The target is a DUF952 domain-containing protein.

Target sequence: MLIFKIFLPDQWKVFTKDGRTRGAPVDISDGYIHFSKASQLMETMSKHFSDYEDLVLAACKTEKFSTDLKWEPSRRGQDFPHLYRELLIADIEWHTNIKKKNGHYSLPEGINEII

Starting nanobody sequence: QVQLVESGGGLVQPGGSLRLSCAASGFSFSGDPIYGMGWFRQAPGQGLEAVAAIDTYGGGTYYADSVKGRFTISRDNSKNTLYLQMNSLRAEDTAVYYCAAGVVYTFRRPEYYNYWGQGTLVTVSS

Here is the predicted structure of the unmutated complex.
């Protein structure tokens, strides 16, 4: 199963340079890295990333995280994947860029075949 | 609808050079961009092998160990053309070379590439 992390471009650049990250400032403050499943992506982007023009979407396989991944309730009582360790560049299955179009984010055409 | 057309294959002696080109066309003007491109090869009787890839967003490149220092992947964004410069060619480089493109970037995982060319044959022989 794939789960997803949204990066700001500068956060992605630092991550690729360091080869590891403890996440965005909110992840560090909360003590775990926030991920989303595919069905949670559009709402997450619209609620938390609406002020940005350009995002990086990174995909990870849940199997890579084993017991460090916990599914915990968050908005509206839905379970969200939370990673209780650093994220490594080797954990990334793939990444892509998402741009805002007409005030809205859309996933790249053809991505549904690989989510 | 993206189409990929390879060219530049042929017969070359060991130690020679070839430059492969992959012309991409059929882009959606609605902004379905390509974020990963790469070269794969298949030698007779063997499986598909990743050769090189380029992250079209961040500009990073990756190479198989067997080609590092000899092959160079590059892209001309204004022409939507991917290149593979192949130097110091060896007999074991003989294969059909495929261009691939995807809406995501990855290396070694052909299942994540959405679009594939028909291939171009490279033969390295005396």
């Amino acid at each position: 199963m794939l789960i997803f992390k949204i990066f700001l471009p500068d956060q992605w650049k630092v991550f690729t340079k360091d080869g590891r990250t403890r996440g965005a400032p909110v992840d560090i403050s909360d003590g775990y890295i926030h991920f989303s499943k595919a069905s949670q992506l559009m709402e997450t982007m619209s609620k938390h990333f609406s002020d940005y023009e350009d995002l990086v979407l990174a995909a990870c396989k849940t199997e890579k995280f084993s017991t460090d991944l916990k599914w915990e309730p968050s908005r509206r009582g839905q379970d969200f994947p939370h990673l209780y360790r650093e994220l490594l560049i080797a954990d990334i299955e793939w990444h892509t860029n998402i741009k805002k179009k007409n005030g809205h984010y859309s996933l790249p055409e053809g991505i549904n075949e690989i989510i | 609808q993206v189409q990929l057309v390879e060219s530049g294959g042929g017969l070359v002696q060991p130690g020679g050079s070839l430059r492969l080109s992959c012309a991409a066309s059929g882009f959606s003007f609605s902004g379905d961009p390509i974020y990963g491109m790469g070269w794969f090869r298949q030698a007779p009787g063997q499986g598909l092998e990743a050769v090189a890839a380029i992250d079209t967003y961040g500009g990073g490149t990756y190479y198989a160990d067997s080609v590092k220092g000899r092959f160079t992947i590059s892209r001309d964004n204004s022409k939507n053309t991917l290149y593979l410069q192949m130097n110091s060619l060896r007999a074991e480089d003989t294969a059909v070379y495929y261009c691939a493109a995807g809406v995501v970037y990855t290396f070694r995982r052909p299942e994540y590439y959405n679009y594939w060319g028909q291939g171009t044959l490279v033969t390295v022989s005396s």

All structures and binding outcomes described here are computed predictions, not measurements.

The first step changes the binder's serine 30 to glutamine, tyrosine 35 to phenylalanine and threonine 106 to arginine. Ser30 has no lasting contact, Tyr35 lies against target Thr96 and Asn97 and hydrogen-bonds to the latter's backbone, and Thr106 bonds to the backbone of target Glu93. The modelled interface deteriorates sharply, leaving no reliable pose. Losing two hydrogen-bonding hydroxyls may be responsible, although no mutation is isolated.

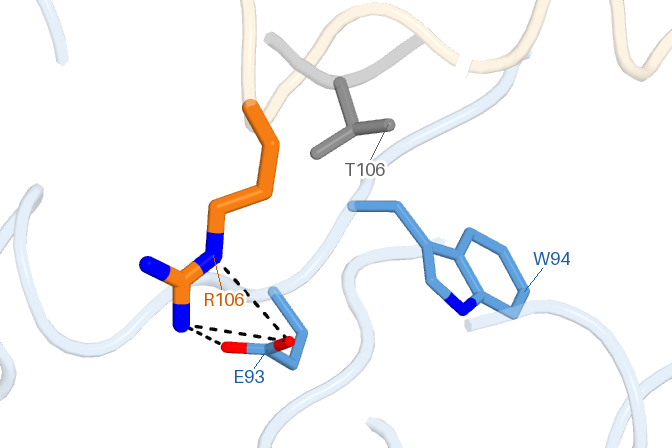
Threonine 106 to arginine, with the old side chain gray, the new one orange, and target Glu93 and Trp94 blue. These views use one predicted model apiece and draw its polar contacts as dashes; the description keeps to bonds found in a majority of the models.

Again from the starting design, the next step changes tyrosine 105 to phenylalanine in CDR3. Tyr105 rests on His95, in a target strand, and their backbones share a hydrogen bond. The variant comes out ahead in the prediction and becomes the current lead. Phe105 makes the same contacts, so the hydroxyl seems dispensable, but the gain is unexplained.

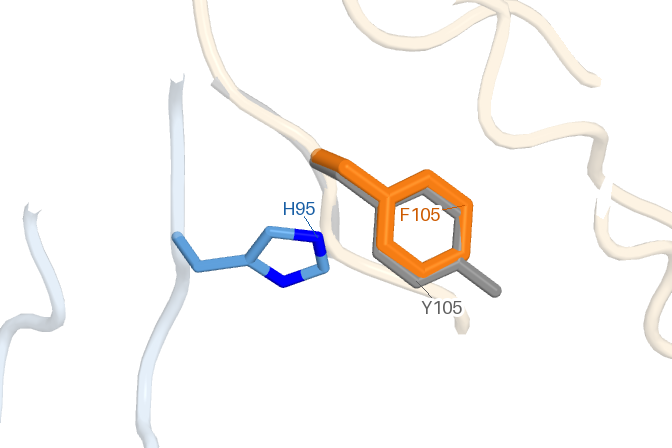
Tyrosine 105 to phenylalanine, beside target His95.

Valine 104 to tyrosine alters a CDR3 residue nestled between the target's strand (Trp94, Thr96) and helix (Ile111, Ile114). This is expected to hurt badly. The binder can no longer be placed with confidence, probably because the ring is too large for this space.

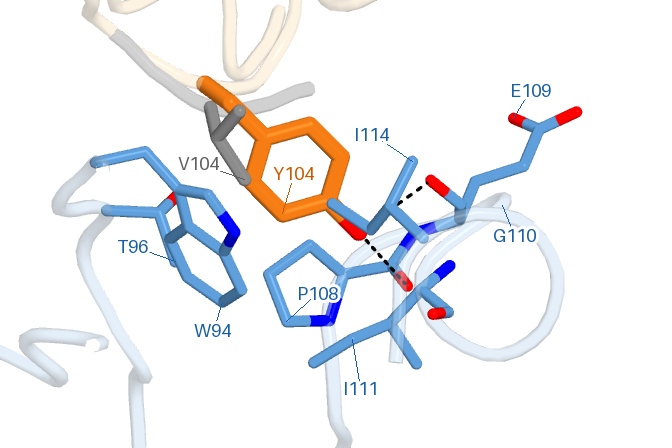
Valine 104 to tyrosine, among target Trp94, Thr96, Ile111 and Ile114.

In CDR1, glycine 31 to serine accompanies aspartate 32 to asparagine. Gly31 grazes target Lys101, while Asp32 bonds to the backbones of target Glu109 and Gly110, close to the glutamate's negative charge. The prediction is essentially unchanged, and the current lead stays. Neither new residue holds a contact, so relief from repulsion may offset the lost bonds.

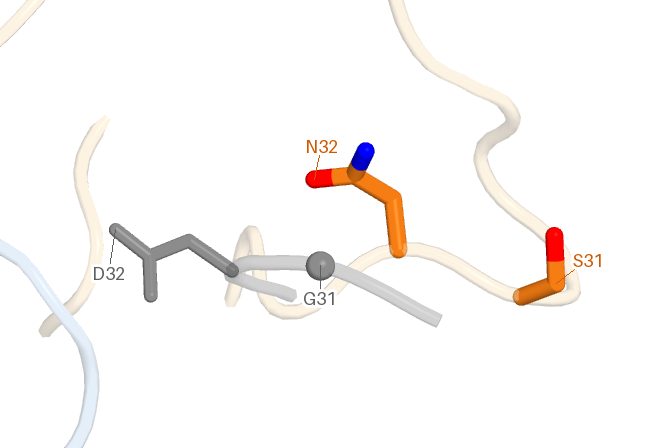
Glycine 31 to serine and aspartate 32 to asparagine, with the old binder overlaid on the new pose.

Valine 104 to glycine removes the side chain that meets target Trp94, Thr96, Ile111 and Ile114. The variant falls far behind in the prediction and finds no dependable pose. Glycine presumably leaves a hydrophobic hollow unfilled and loosens the loop.

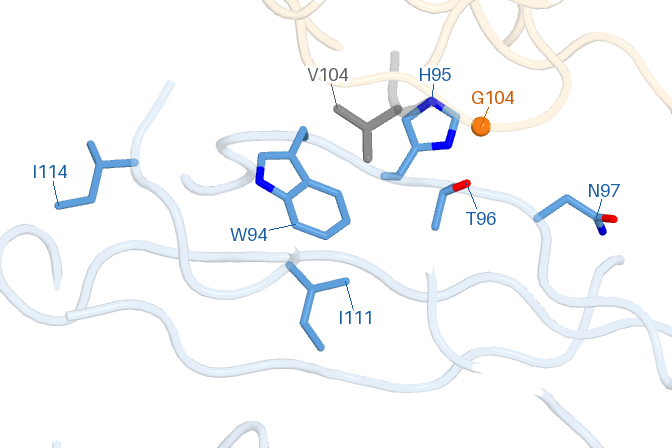
Valine 104 to glycine, facing target Trp94, Thr96, Ile111 and Ile114.

The next step pairs tyrosine 57 to glutamine in CDR2 with arginine 109 to glutamate in CDR3. Tyr57 hydrogen-bonds to target Asp54 and leans on target Asn97 and Lys99, and Arg109 forms a salt bridge with target Glu93. The modelled interface deteriorates. Gln57 only brushes Asn97, and the new glutamate sets a like charge beside Glu93. Lost packing and repulsion could both contribute.

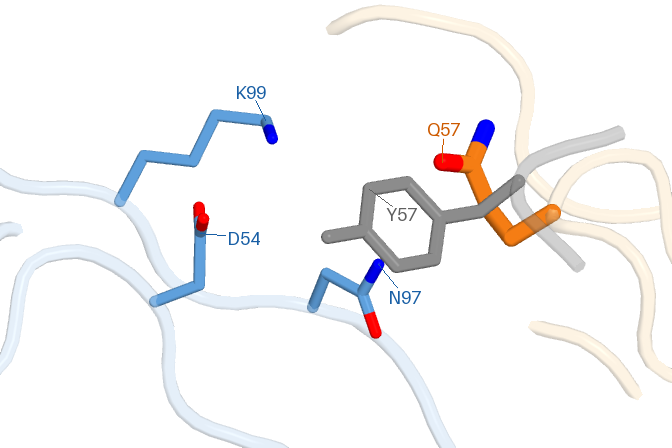
Tyrosine 57 to glutamine, near target Asp54, Asn97 and Lys99.

Glycine 31 to lysine puts a long, charged side chain where the binder just reaches target Lys101. The variant comes out about level in the prediction and is not kept. Like serine, lysine finds no steady partner, suggesting that this position contributes little.

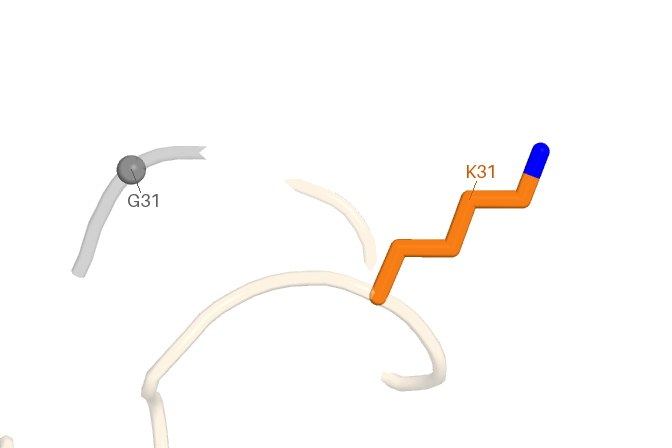
Glycine 31 to lysine, with the old binder overlaid on the new pose.

Three mutations follow together: tyrosine 35 to threonine, aspartate 55 to tyrosine and phenylalanine 105 to tyrosine. Tyr35 touches target Asn97, while Asp55 and Phe105 both engage target His95. The combination is expected to hurt greatly, and no trustworthy pose emerges. It undoes the earlier gain at 105, and a bulky ring at 55 may disrupt the hydrogen bond to His95, but the effects cannot be separated.

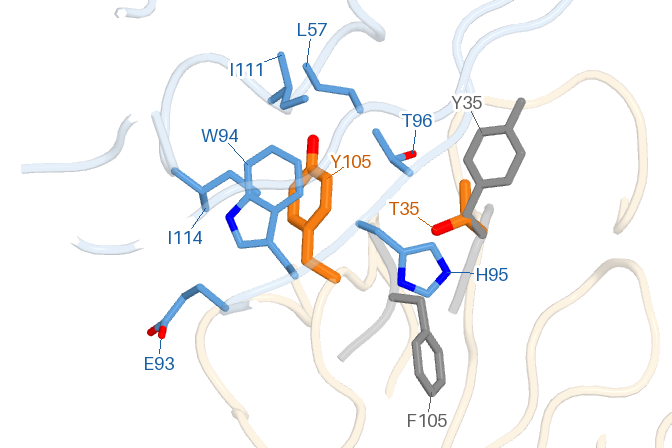
Phenylalanine 105 to tyrosine and tyrosine 35 to threonine, overlaid on the earlier pose near target Trp94, His95 and Thr96.

Valine 103 to glycine changes a CDR3 residue that bonds through its backbone to target Thr96 and sits against target Gly110 and Ile111. The design comes out behind in the prediction. The bond survives but the packing does not, which suggests that the side chain adds support of its own.

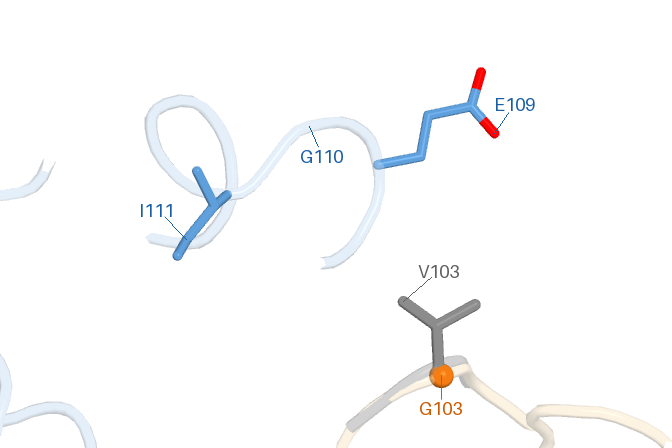
Valine 103 to glycine, beside target Glu109, Gly110 and Ile111.

Another step combines aspartate 32 to asparagine, tyrosine 57 to phenylalanine and asparagine 114 to tryptophan. All three old residues hydrogen-bond to the target: Asp32 to the Glu109 and Gly110 backbones, Tyr57 to Asp54, and Asn114 to the Gly110 backbone. The modelled interface deteriorates. Asn32 disengages, Phe57 rests on target Asp54, Val56 and Asn97, and Trp114 meets target Gly110 and Ile114. The new packing apparently fails to repay the lost bonds.

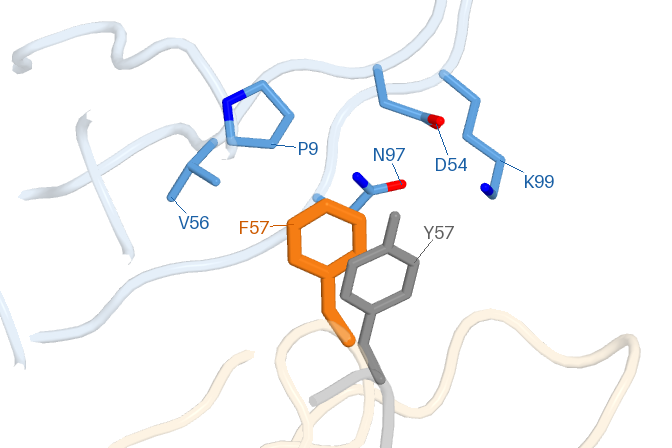
Tyrosine 57 to phenylalanine, near target Asp54, Val56 and Asn97.

Valine 104 to methionine places a longer, flexible hydrophobic chain among target Trp94, Thr96, Ile111 and Ile114. The prediction puts it far behind. Met104 loses Thr96 while keeping the other partners. Taken with tyrosine and glycine, this suggests that valine's compact, branched shape matters as well as its hydrophobicity.

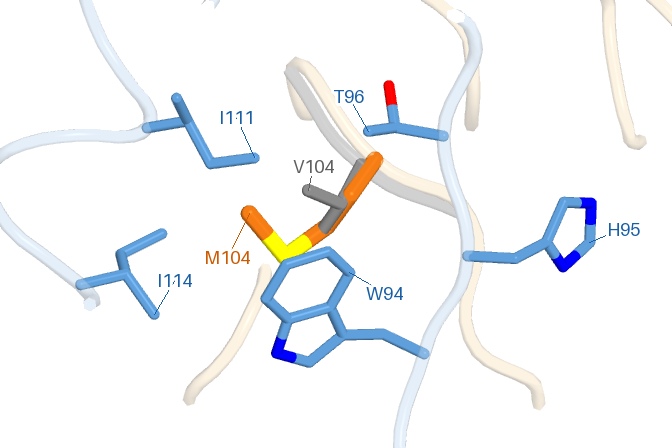
Valine 104 to methionine, among target Trp94, Thr96, Ile111 and Ile114.

Tyrosine 35 to threonine now comes with valine 103 to phenylalanine. The old side chains touch target Asn97 and target Gly110 and Ile111, respectively. The modelled interface improves, making this the current lead. Thr35 hydrogen-bonds to target Thr96, while Phe103 keeps its backbone bond to Thr96 and its contact with Gly110. A short hydroxyl-bearing side chain may suit the polar strand, though neither mutation is tested alone.

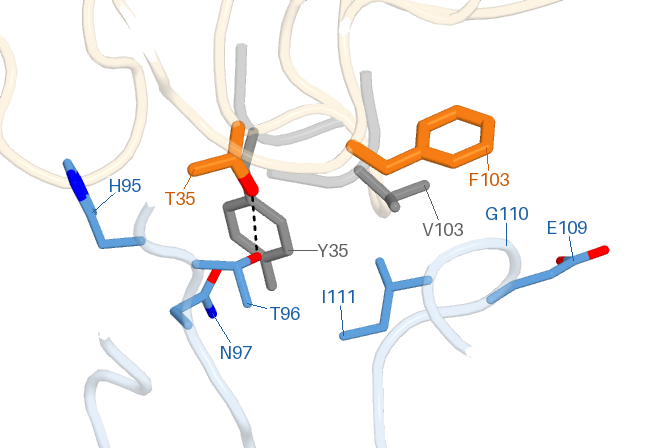
Valine 103 to phenylalanine and tyrosine 35 to threonine, near target Thr96, Asn97 and Gly110.

On that design, proline 33 to aspartate joins phenylalanine 103 to valine and glutamate 111 to glutamine. Pro33 skims target Pro108 and Glu109, Phe103 lies on target Gly110, and the binder's Glu111 has no stable partner. Together the mutations are expected to help, and they pass into the current lead. Val103 regains target Ile111, Asp33 additionally grazes target Lys101, and Gln111 lightly touches target Glu93 and Ile114. The binder's Arg109 and Asn114 also gain bonds to the target backbone. Restored packing and one less negative charge near Glu93 are both plausible causes.

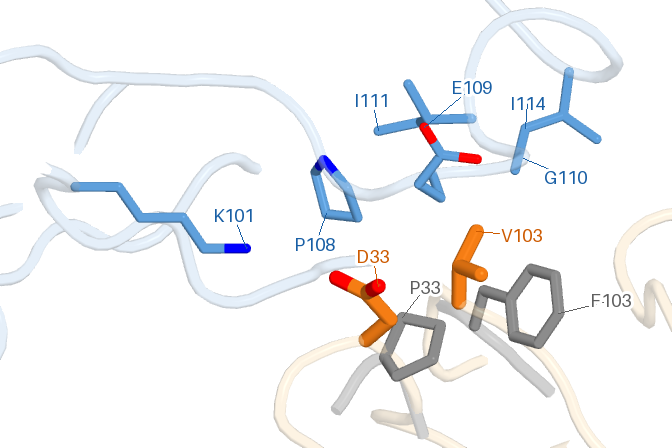
Phenylalanine 103 to valine and proline 33 to aspartate, near target Lys101, Pro108, Glu109 and Ile111.

Aspartate 32 to asparagine is then made alone, with Asp32 now only brushing target Lys99. The modelled interface holds about steady, and the current lead stands. Asn32 makes the same faint contact, so charge here seems unimportant.

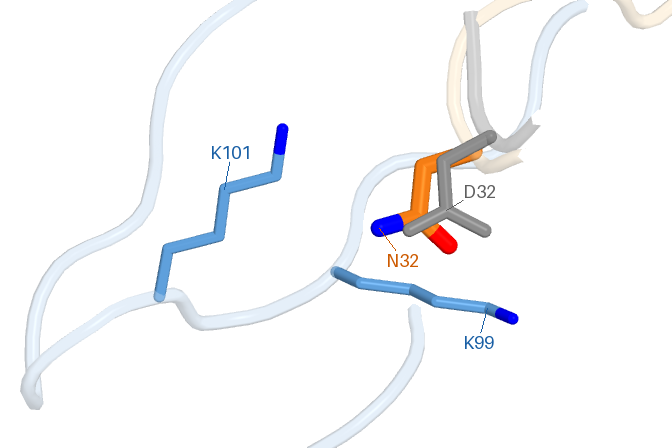
Aspartate 32 to asparagine, near target Lys99 and Lys101.

The next step changes tyrosine 57 to glutamate, phenylalanine 105 to serine and asparagine 114 to histidine. Tyr57 now lies against target Trp12, Val56 and Asn97, Phe105 rests on target His95, and Asn114 bonds to the backbone of target Gly110. The variant comes out far behind in the prediction. Glu57 forms a salt bridge with target Lys99, Ser105 stays paired with His95, and His114 scarcely reaches target Glu113 and Ile114. The salt bridge seemingly cannot make up for two lost aromatic rings and the bond to Gly110.

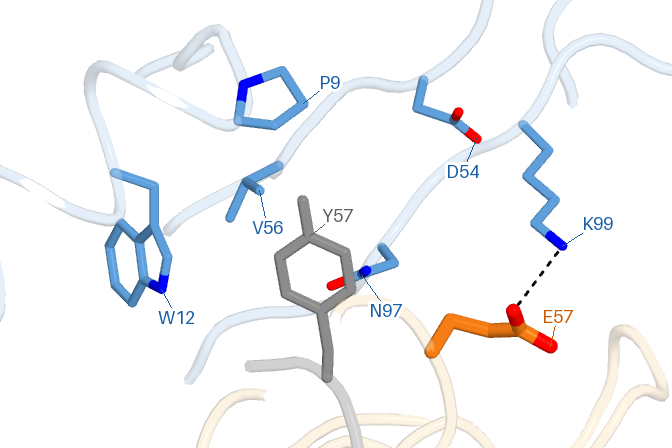
Tyrosine 57 to glutamate, near target Trp12, Val56, Asn97 and Lys99.

Phenylalanine 105 to asparagine swaps the ring on target His95 for a small amide. The modelled interface deteriorates severely. Asn105 still touches His95 and keeps the backbone bond, while the binder's Tyr57 loses target Trp12 and Val56. The local contacts explain little, but a ring may cover the histidine better and steady the binder's orientation.

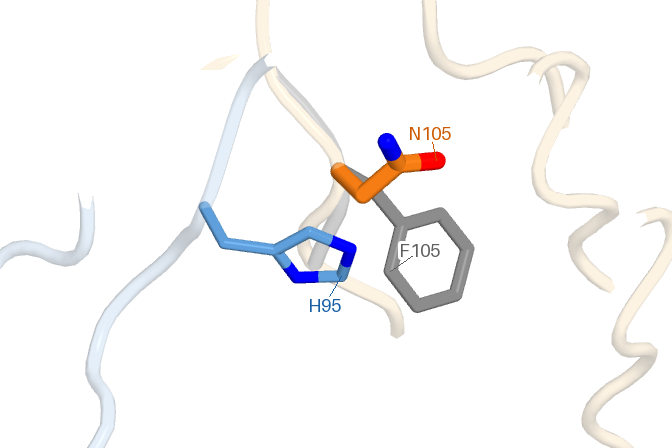
Phenylalanine 105 to asparagine, beside target His95.

The best design overall comes out far ahead of the start in the prediction and has a confidently modelled interface. It carries proline 33 to aspartate, tyrosine 35 to threonine, tyrosine 105 to phenylalanine and glutamate 111 to glutamine.

Final sequence: QVQLVESGGGLVQPGGSLRLSCAASGFSFSGDDITGMGWFRQAPGQGLEAVAAIDTYGGGTYYADSVKGRFTISRDNSKNTLYLQMNSLRAEDTAVYYCAAGVVFTFRRPQYYNYWGQGTLVTVSS

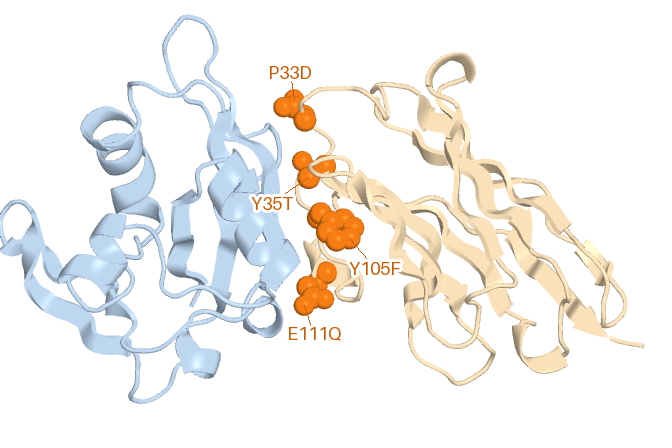
The final complex, with the target pale blue, the binder pale orange and side chains that differ from the start as orange spheres.

The predictions favor a binder whose CDR3 hydrogen-bonds along the target strand from Glu93 to Thr96 and packs against the neighboring helix. The clearest preferences are compact valine at 104, phenylalanine at 105 and a hydrophobic side chain at 103. Around target Glu93, the favored design keeps the binder's Thr106, Tyr112 and positively charged Arg109. Its Thr35, Asp55 and Asn114 supply further hydrogen bonds and Tyr57 adds aromatic packing, though support for these choices comes only from contacts and combined mutations. Binder positions 31 and 32 tolerate the substitutions tried. The predictions argue against enlarging or removing the side chain at 104, glycine at 103 and small polar residues at 105, and less certainly against an acid at 109 or losing the ring at 57.